Researcher: How does a nanobody grip a surface made largely of nonpolar side chains, with a few acidic groups and some exposed backbone among them? That is the problem at this site on 3-hydroxylacyl-ACP dehydratase from Pseudomonadota.

The target sequence is MCLLDMVELWSKSEIVCRTSSHRFPDNPLRANGALGIGNGIEYAAQAMAVHGALLADQDETPAVGYLTSVRDVHWQRTRLDDISSDLTIRAERISGNNINILYNFAVLAEGATLLTGRASVMLNTENL

The starting nanobody, numbered sequentially rather than by an antibody scheme, is QVKLEESGGGLVQAGGSLRLSCAASERSFRGYFMAWFRQAPGAEREFVAVIGPYGGSTYYADSVKGRFTISRDNAKVTVYLQMNNLKREDTAVYFCAVLEPEFGGGAIAAEIYWGQGTQVTVSS

Modelled complex:
């Protein structure tokens, strides 16, 4: 399931997406009727996936990436599903190559930061 | 494999309009971003526009903003690009793309499926 509703902007180094899916009762990430703050990392991962797809060259085969680490995680809330406004999902590439990429990510609502962290992504380019 | 078929390209005078269409061969996909890219001869492929999986939510490259409109018909799995007030610099092969973002079990799937392209040529 795509968790994201739209791309607000993107560049070679950054993507910003928006979503309302945290409010959906049938969101597959809910546990016991709640969407915990840790699921913000899943939203960030999908934003990274969209970013990679937008940067891809014409004839590249699809790539699978693996989230190998998440560090420096800070949060301001324990759950997402009770937030009435849309979420903003930001992912910024701070270093990397065609195999390993380091992202800063954030989940925000109404300009307030809810979750931040740093993610390492290893790209599987076995089709190349 | 999703196959995409673009149509609607051609030769047009500067200031004119064209509408591109791109239909997907598979009709069961929900929740896709759909996009247009273009590539002029000797240039890198450049982003043109993207539309969200549920329609209505769009983002455009600065070079086409205000002149181009992306739209989609989810029932037909078809994306459109309405191009108005065309300029010589819009001459390119236009490619549609379907973007399928996924994350599960630690895996991030950065999948993109490309069409074959349709030529747009803007004469002075």
């Amino acid at each position: 399931m795509c968790l994201l509703d739209m791309v607000e902007l993107w560049s070679k180094s950054e993507i910003v997406c928006r979503t309302s899916s945290h409010r959906f009762p049938d969101n597959p990430l809910r546990a016991n009727g709640a969407l915990g703050i840790g699921n913000g990392i899943e939203y960030a991962a999908q934003a990274m996936a969209v970013h990679g797809a937008l940067l891809a060259d014409q004839d590249e085969t699809p790539a699978v990436g693996y989230l190998t680490s998440v560090r420096d995680v800070h949060w301001q809330r324990t759950r997402l599903d009770d937030i009435s406004s849309d979420l903003t999902i930001r992912a910024e590439r701070i270093s990397g190559n065609n195999i390993n990429i380091l992202y800063n990510f954030a989940v925000l609502a109404e300009g307030a930061t809810l979750l931040t962290g740093r993610a390492s992504v290893m790209l599987n380019t076995e089709n190349l | 494999q999703v196959k995409l078929e673009e149509s609607g390209g051609g030769l047009v005078q500067a200031g004119g309009s064209l509408r591109l269409s791109c239909a997907a061969s598979e009709r069961s996909f929900r929740g896709y971003f759909m996009a247009w890219f273009r590539q002029a001869p000797g240039a890198e492929r450049e982003f043109v526009a993207v539309i969200g999986p549920y329609g209505g939510s769009t983002y455009y490259a600065d070079s086409v903003k205000g002149r181009f409109t992306i739209s989609r018909d989810n029932a037909k799995v078809t994306v459109y690009l309405q191009m108005n007030n065309l300029k010589r610099e819009d001459t390119a092969v236009y490619f549609c793309a379907v973007l399928e973002p996924e994350f599960g079990g630690g895996a991030i799937a950065a999948e993109i499926y490309w069409g074959q392209g349709t030529q747009v040529t803007v004469s002075s």

Modeller: All structures and binding effects here are model predictions, and experiments might show something different. Each design carries substitutions in the nanobody and is compared with the parent sequence, the best one up to that point.

Researcher: Take Ala107Arg with Ile112Val, both in CDR3. Ala107 lies against the target's Tyr66, and Ile112 against its Ala53.

Modeller: The pair is predicted to be beneficial and becomes the parent sequence. Arg107 keeps Tyr66 and also reaches target Val64, while Val112 still meets Ala53. Arginine's long aliphatic stem may cover more of that surface, though the credit cannot be divided between the substitutions.

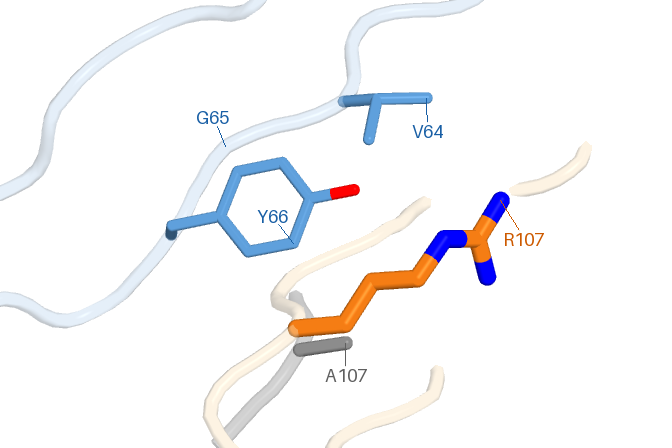
Ala107Arg beside target Val64, Gly65 and Tyr66, with the old side chain gray, the new one orange and target residues blue. Only one of the repeated predictions is pictured each time, with dashes for its possible hydrogen bonds; only those that persist from model to model count as bonds in the text.

Researcher: What about Phe33Ala with Ser57Arg? Phe33, in CDR1, sits among target Cys2, Leu4, Met6, Val7 and Val50. Ser57, in CDR2, touches target Met6.

Modeller: That brings a large predicted loss, and the nanobody has no reliable placement. Removing the ring probably leaves a hydrophobic patch uncovered, although arginine beside Met6 could also contribute.

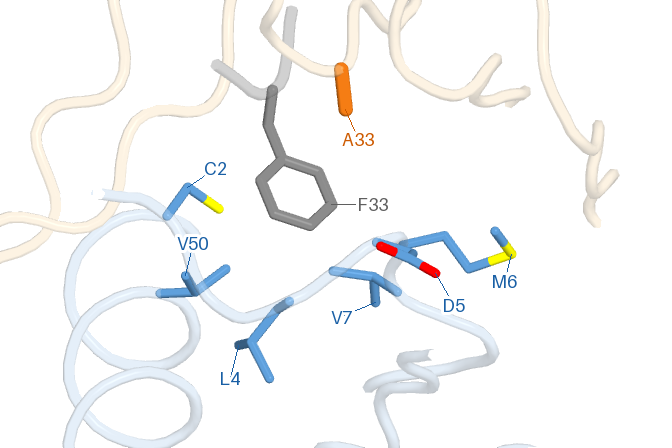
Phe33Ala with target Cys2, Leu4, Met6, Val7 and Val50.

Researcher: Suppose that patch gets Phe33Leu, along with Phe103Arg in CDR3, where the ring rests on target Glu42, Ala45 and Leu67.

Modeller: Predicted affinity falls sharply, and the complex becomes uncertain. Leucine is nonpolar but lacks the ring's broad face, and arginine might suit Glu42 but hardly Ala45 or Leu67. Either could be responsible.

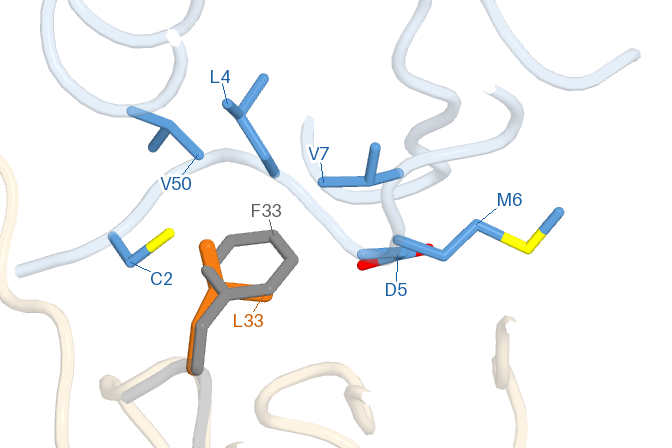
Phe33Leu among target Cys2, Leu4, Met6, Val7 and Val50.

Researcher: And Arg30Lys with Phe33Arg? Arg30, in CDR1, only grazes target Cys2, while Phe33 covers the patch around Val7.

Modeller: This design is predicted to be strongly deleterious, with no dependable binding geometry. Arg30Lys conserves charge at a marginal contact, so I suspect the charge placed among nonpolar residues at position 33.

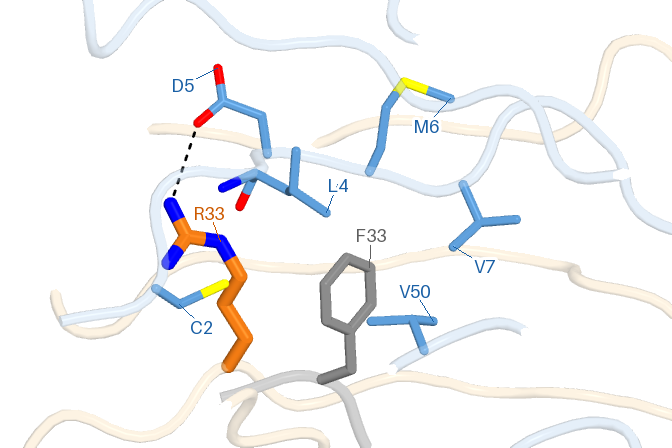
Phe33Arg facing target Cys2, Leu4, Met6, Val7 and Val50.

Researcher: How do Pro53Arg and Pro101Met fare? Pro53, in CDR2, leans on target Asp5, and Pro101, in CDR3, on target Cys2, Gln46 and Val50.

Modeller: The predicted loss is large, and new contacts cannot be assigned with confidence. Both substitutions exchange a compact ring that restrains the backbone for a long, flexible chain, which may loosen the loops or crowd the interface.

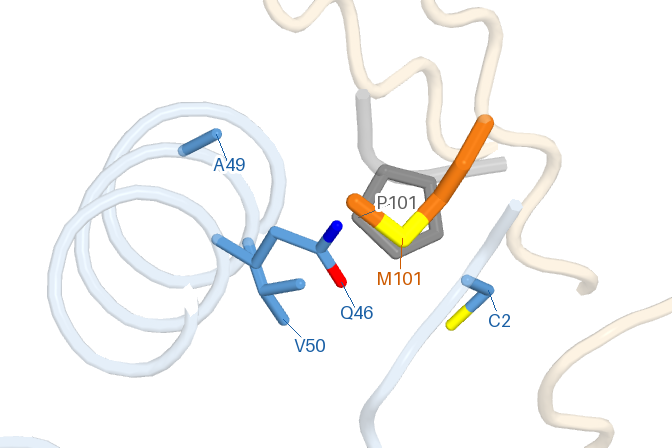
Pro101Met near target Cys2, Gln46, Ala49 and Val50.

Researcher: What happens with Glu102Ser? This CDR3 glutamate just brushes target Ala49.

Modeller: It is predicted to be neutral, so the parent sequence stays. Serine makes only glancing contact with target Gln46 and Ala49, suggesting that the carboxylate contributes little here.

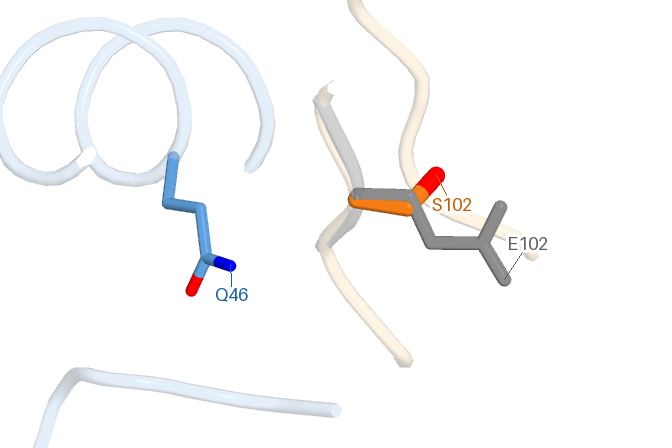
Glu102Ser beside target Gln46.

Researcher: Consider Phe33Arg with Ser57Thr. Both original residues touch target Met6, with Phe33 also covering the surrounding patch.

Modeller: Predicted affinity drops steeply, and no clear docking arrangement emerges. Threonine adds only a methyl group, so arginine is the likelier cause, particularly as it now appears in a heavy predicted loss with a different partner.

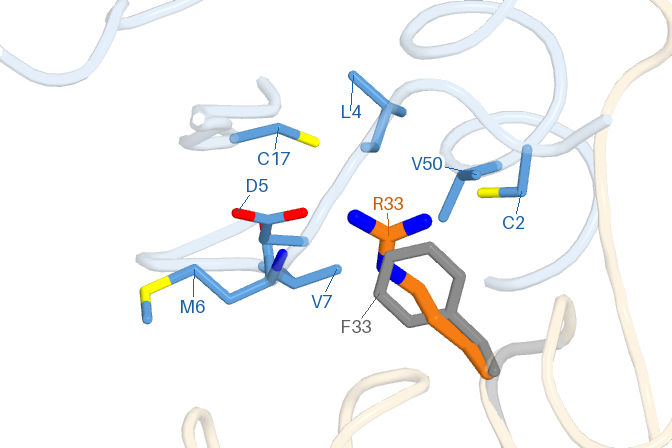
Phe33Arg laid onto the earlier design's pose, near target Cys2, Asp5, Met6, Val7 and Val50.

Researcher: What of Pro101Asp with Gly106Pro? Pro101 contacts target Cys2, Gln46 and Val50, and Gly106, also in CDR3, forms a backbone hydrogen bond with target Leu67.

Modeller: Together they give a large predicted loss and leave the binding mode unresolved. Aspartate brings charge toward Val50, while proline restricts the backbone and removes its amide hydrogen where the chains pair. Both are plausible causes.

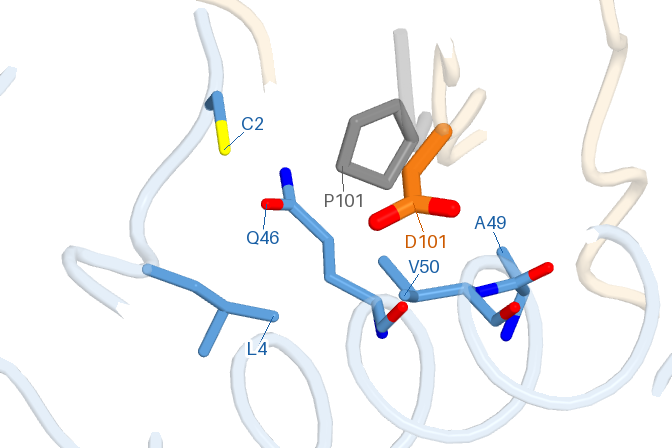
Pro101Asp laid onto the earlier design's pose, near target Cys2, Leu4, Gln46, Ala49 and Val50.

Researcher: And Pro53Arg alone, replacing the proline against target Asp5?

Modeller: It is predicted to be strongly deleterious by itself, with no trustworthy pose. A nearby acid does not guarantee a salt bridge: the loop may need proline's shape, or arginine may not fit. This could also explain the earlier pairing, so Pro101Met's own effect remains unknown.

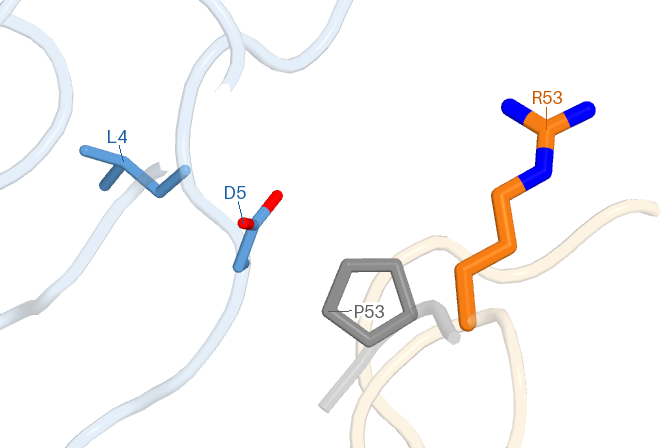
Pro53Arg beside target Leu4 and Asp5.

Researcher: What does Phe33Lys do alone, where the ring meets target Cys2, Leu4, Met6, Val7 and Val50?

Modeller: Predicted affinity falls a long way, and the nanobody's position is uncertain. Here the effect belongs to position 33. Lysine probably loses the ring's packing and puts a charge where it is poorly solvated.

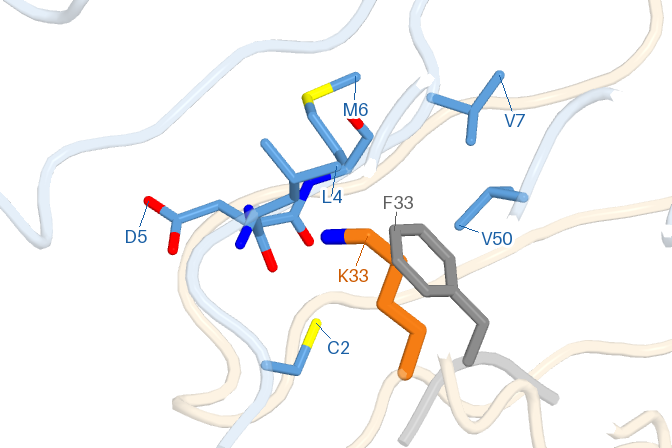
Phe33Lys among target Cys2, Leu4, Met6, Val7 and Val50.

Researcher: Take Ser57Val with Tyr59Arg in CDR2. Ser57 touches target Met6, and Tyr59 lies along the target strand at Glu8, Leu9 and Trp10.

Modeller: There is a predicted loss, milder than the previous one, though the geometry is again unreliable. Any attraction between arginine and Glu8 may fail to replace the aromatic packing, but valine's branching could matter too.

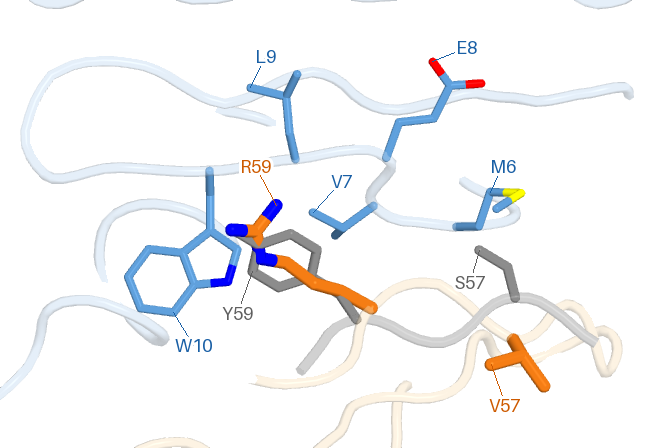
Tyr59Arg and Ser57Val along target Met6, Val7, Glu8, Leu9 and Trp10.

Researcher: How about Gly104Pro with Ala109Ser in CDR3? Gly104 has no persistent target contact, and Ala109 skims target Ala49, Ala63 and Val64.

Modeller: The combination is predicted to be deleterious. Pro104 makes no lasting contact either, Ser109 settles against Val64, and the nanobody's Ile108 gains packing on target Gly65. These contacts do not explain the result; proline may constrain the loop unfavorably.

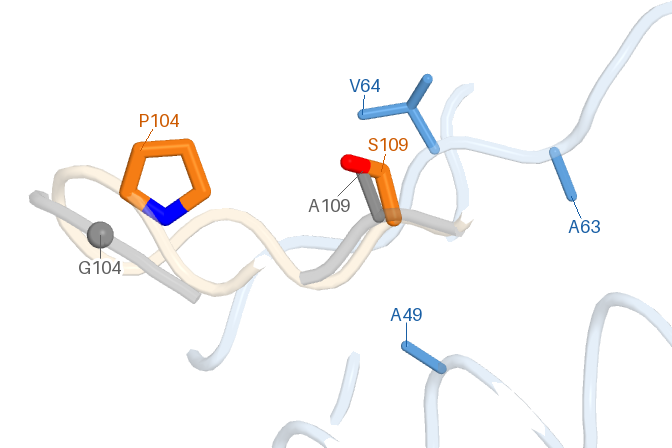
Ala109Ser and Gly104Pro, with target Ala49, Ala63 and Val64.

Researcher: And Gly106Ile, at the glycine whose backbone pairs with target Leu67?

Modeller: Predicted affinity falls. The hydrogen bond survives and isoleucine packs against target Tyr66, but the nanobody's Phe103 moves from target Glu42, Ala45 and Leu67 to Leu3, Pro28 and Leu29. Since proline here also accompanies a predicted loss, the loop may depend on glycine's backbone freedom.

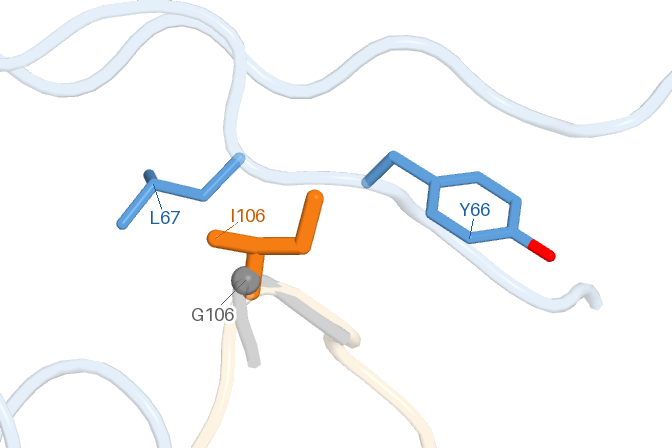
Gly106Ile beside target Tyr66 and Leu67.

Researcher: What about Phe103Tyr, on the ring that contacts target Glu42, Ala45 and Leu67?

Modeller: Predicted affinity is essentially unchanged, and the substitution is not carried forward. Tyrosine keeps the same partners, so the hydroxyl seems to be accommodated without adding much.

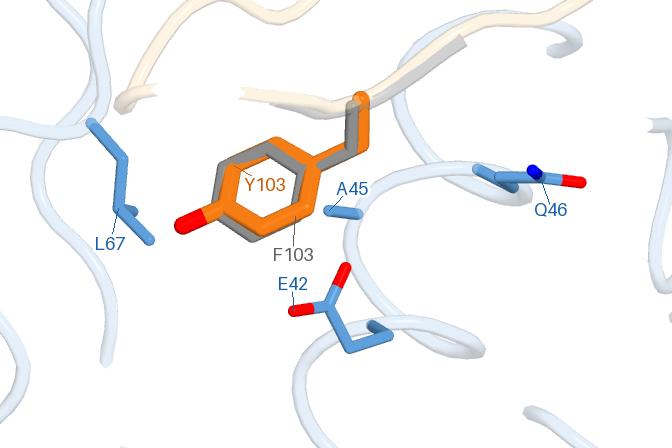
Phe103Tyr with target Glu42, Ala45, Gln46 and Leu67.

Researcher: Suppose Phe33Tyr comes with Pro53His. Phe33 covers the target patch around Val7 and Val50, and Pro53 meets target Asp5.

Modeller: A large predicted loss follows, with no convincing placement. The hydroxyl may be unwelcome in that nonpolar patch, or histidine may disturb CDR2 as arginine seems to. Tyrosine alone cannot be judged from this.

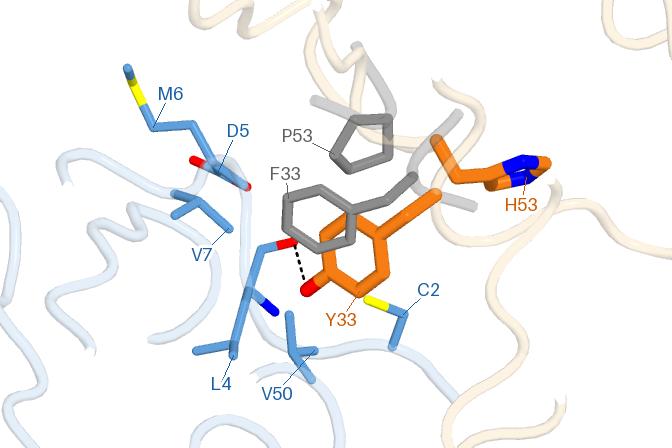
Phe33Tyr and Pro53His near target Cys2, Asp5, Met6, Val7 and Val50.

Researcher: How does Ser28Thr with Ile108Val fare? Ser28, in CDR1, has no regular target contact. Ile108, in CDR3, nestles among target Ala45, Met48, Ala49, Leu67 and Val121, and its backbone hydrogen-bonds to Gly65.

Modeller: This gives a predicted gain and becomes the parent sequence. Thr28 stays clear of the target, while Val108 keeps all those contacts and also packs on Gly65. The nanobody's Glu102 gains a backbone hydrogen bond to target Gln46, its Phe103 shifts from target Glu42 and Ala45 toward Leu3 and Pro28, and its Arg45 loses target Gln58. Valine may let the loop seat better, though neither substitution is isolated. A similar Phe103 shift accompanies Gly106Ile, so that movement alone does not explain the outcome.

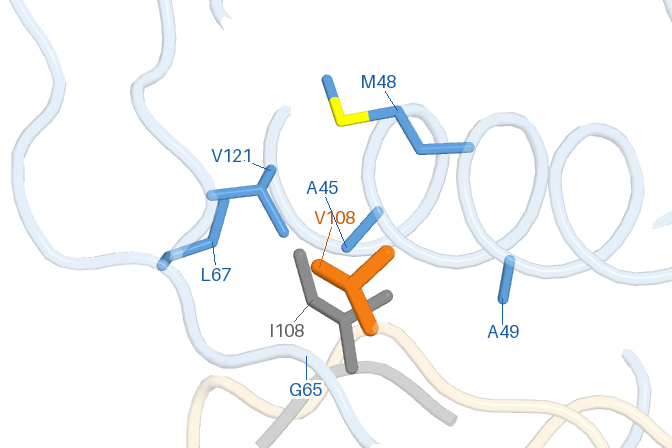
Ile108Val among target Ala45, Met48, Ala49, Gly65, Leu67 and Val121.

Researcher: And Leu99Phe? This CDR3 leucine rests on the target helix at Ala53 and Leu54.

Modeller: Predicted affinity rises substantially, and this becomes the parent sequence. Phe99 keeps both partners and extends to target Val50. Elsewhere in the nanobody, Arg45 regains target Gln58, Tyr54 hydrogen-bonds to the backbone of target Cys2, and Phe103 reaches target Met1, while Phe33 loses target Leu4 and Tyr54 loses its packing on target Asp5. The broader ring probably fills space over the helix that leucine leaves open.

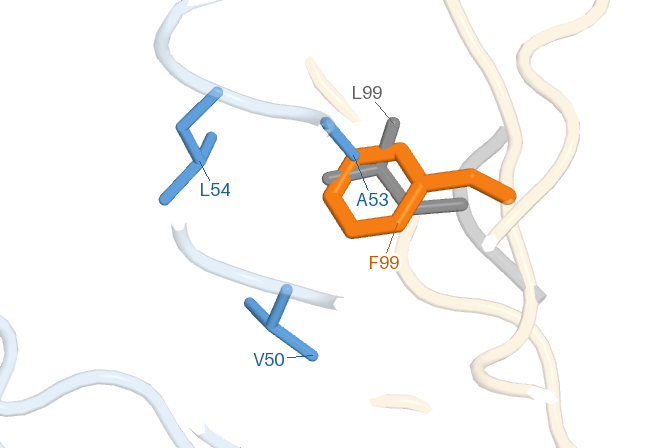
Leu99Phe against target Val50, Ala53 and Leu54.

Researcher: Which design is best overall?

Modeller: That one, carrying Ser28Thr, Leu99Phe, Ala107Arg, Ile108Val and Ile112Val. It shows a large predicted gain over the start, and its interface is modelled with confidence.

Its sequence is QVKLEESGGGLVQAGGSLRLSCAASERTFRGYFMAWFRQAPGAEREFVAVIGPYGGSTYYADSVKGRFTISRDNAKVTVYLQMNNLKREDTAVYFCAVFEPEFGGGRVAAEVYWGQGTQVTVSS

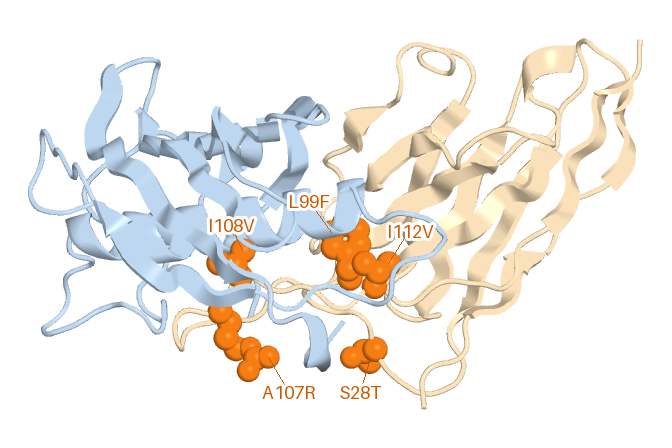
The final complex, with the target pale blue, the nanobody pale orange and side chains that differ from the start as orange spheres.

Researcher: So what does this target want from a binder?

Modeller: The predictions favor aromatic cover for its nonpolar surface. The nanobody's Phe33 lies over target Cys2, Met6, Val7 and Val50, and Phe99 over Val50, Ala53 and Leu54. Framework Phe37 and Phe47 also meet target Leu54, and Tyr59 follows the target strand through Trp10. Position 103 accepts phenylalanine or tyrosine.

They also favor a CDR3 that pairs its backbone with target Leu67 and Gly65, using glycine at 106 and a compact, branched hydrophobic residue at 108. Arg107 against target Tyr66 and Val112 against target Ala53 are favored as a pair, while position 102 tolerates serine. Pro53 is worth keeping, as is Pro101 on weaker evidence.

They disfavor positive charge at 33, arginine at 53 despite the nearby target Asp5, and bulk at 106. Proline at 104 or 106 and arginine at 59 or 103 also warrant caution, although each appears only in a paired substitution.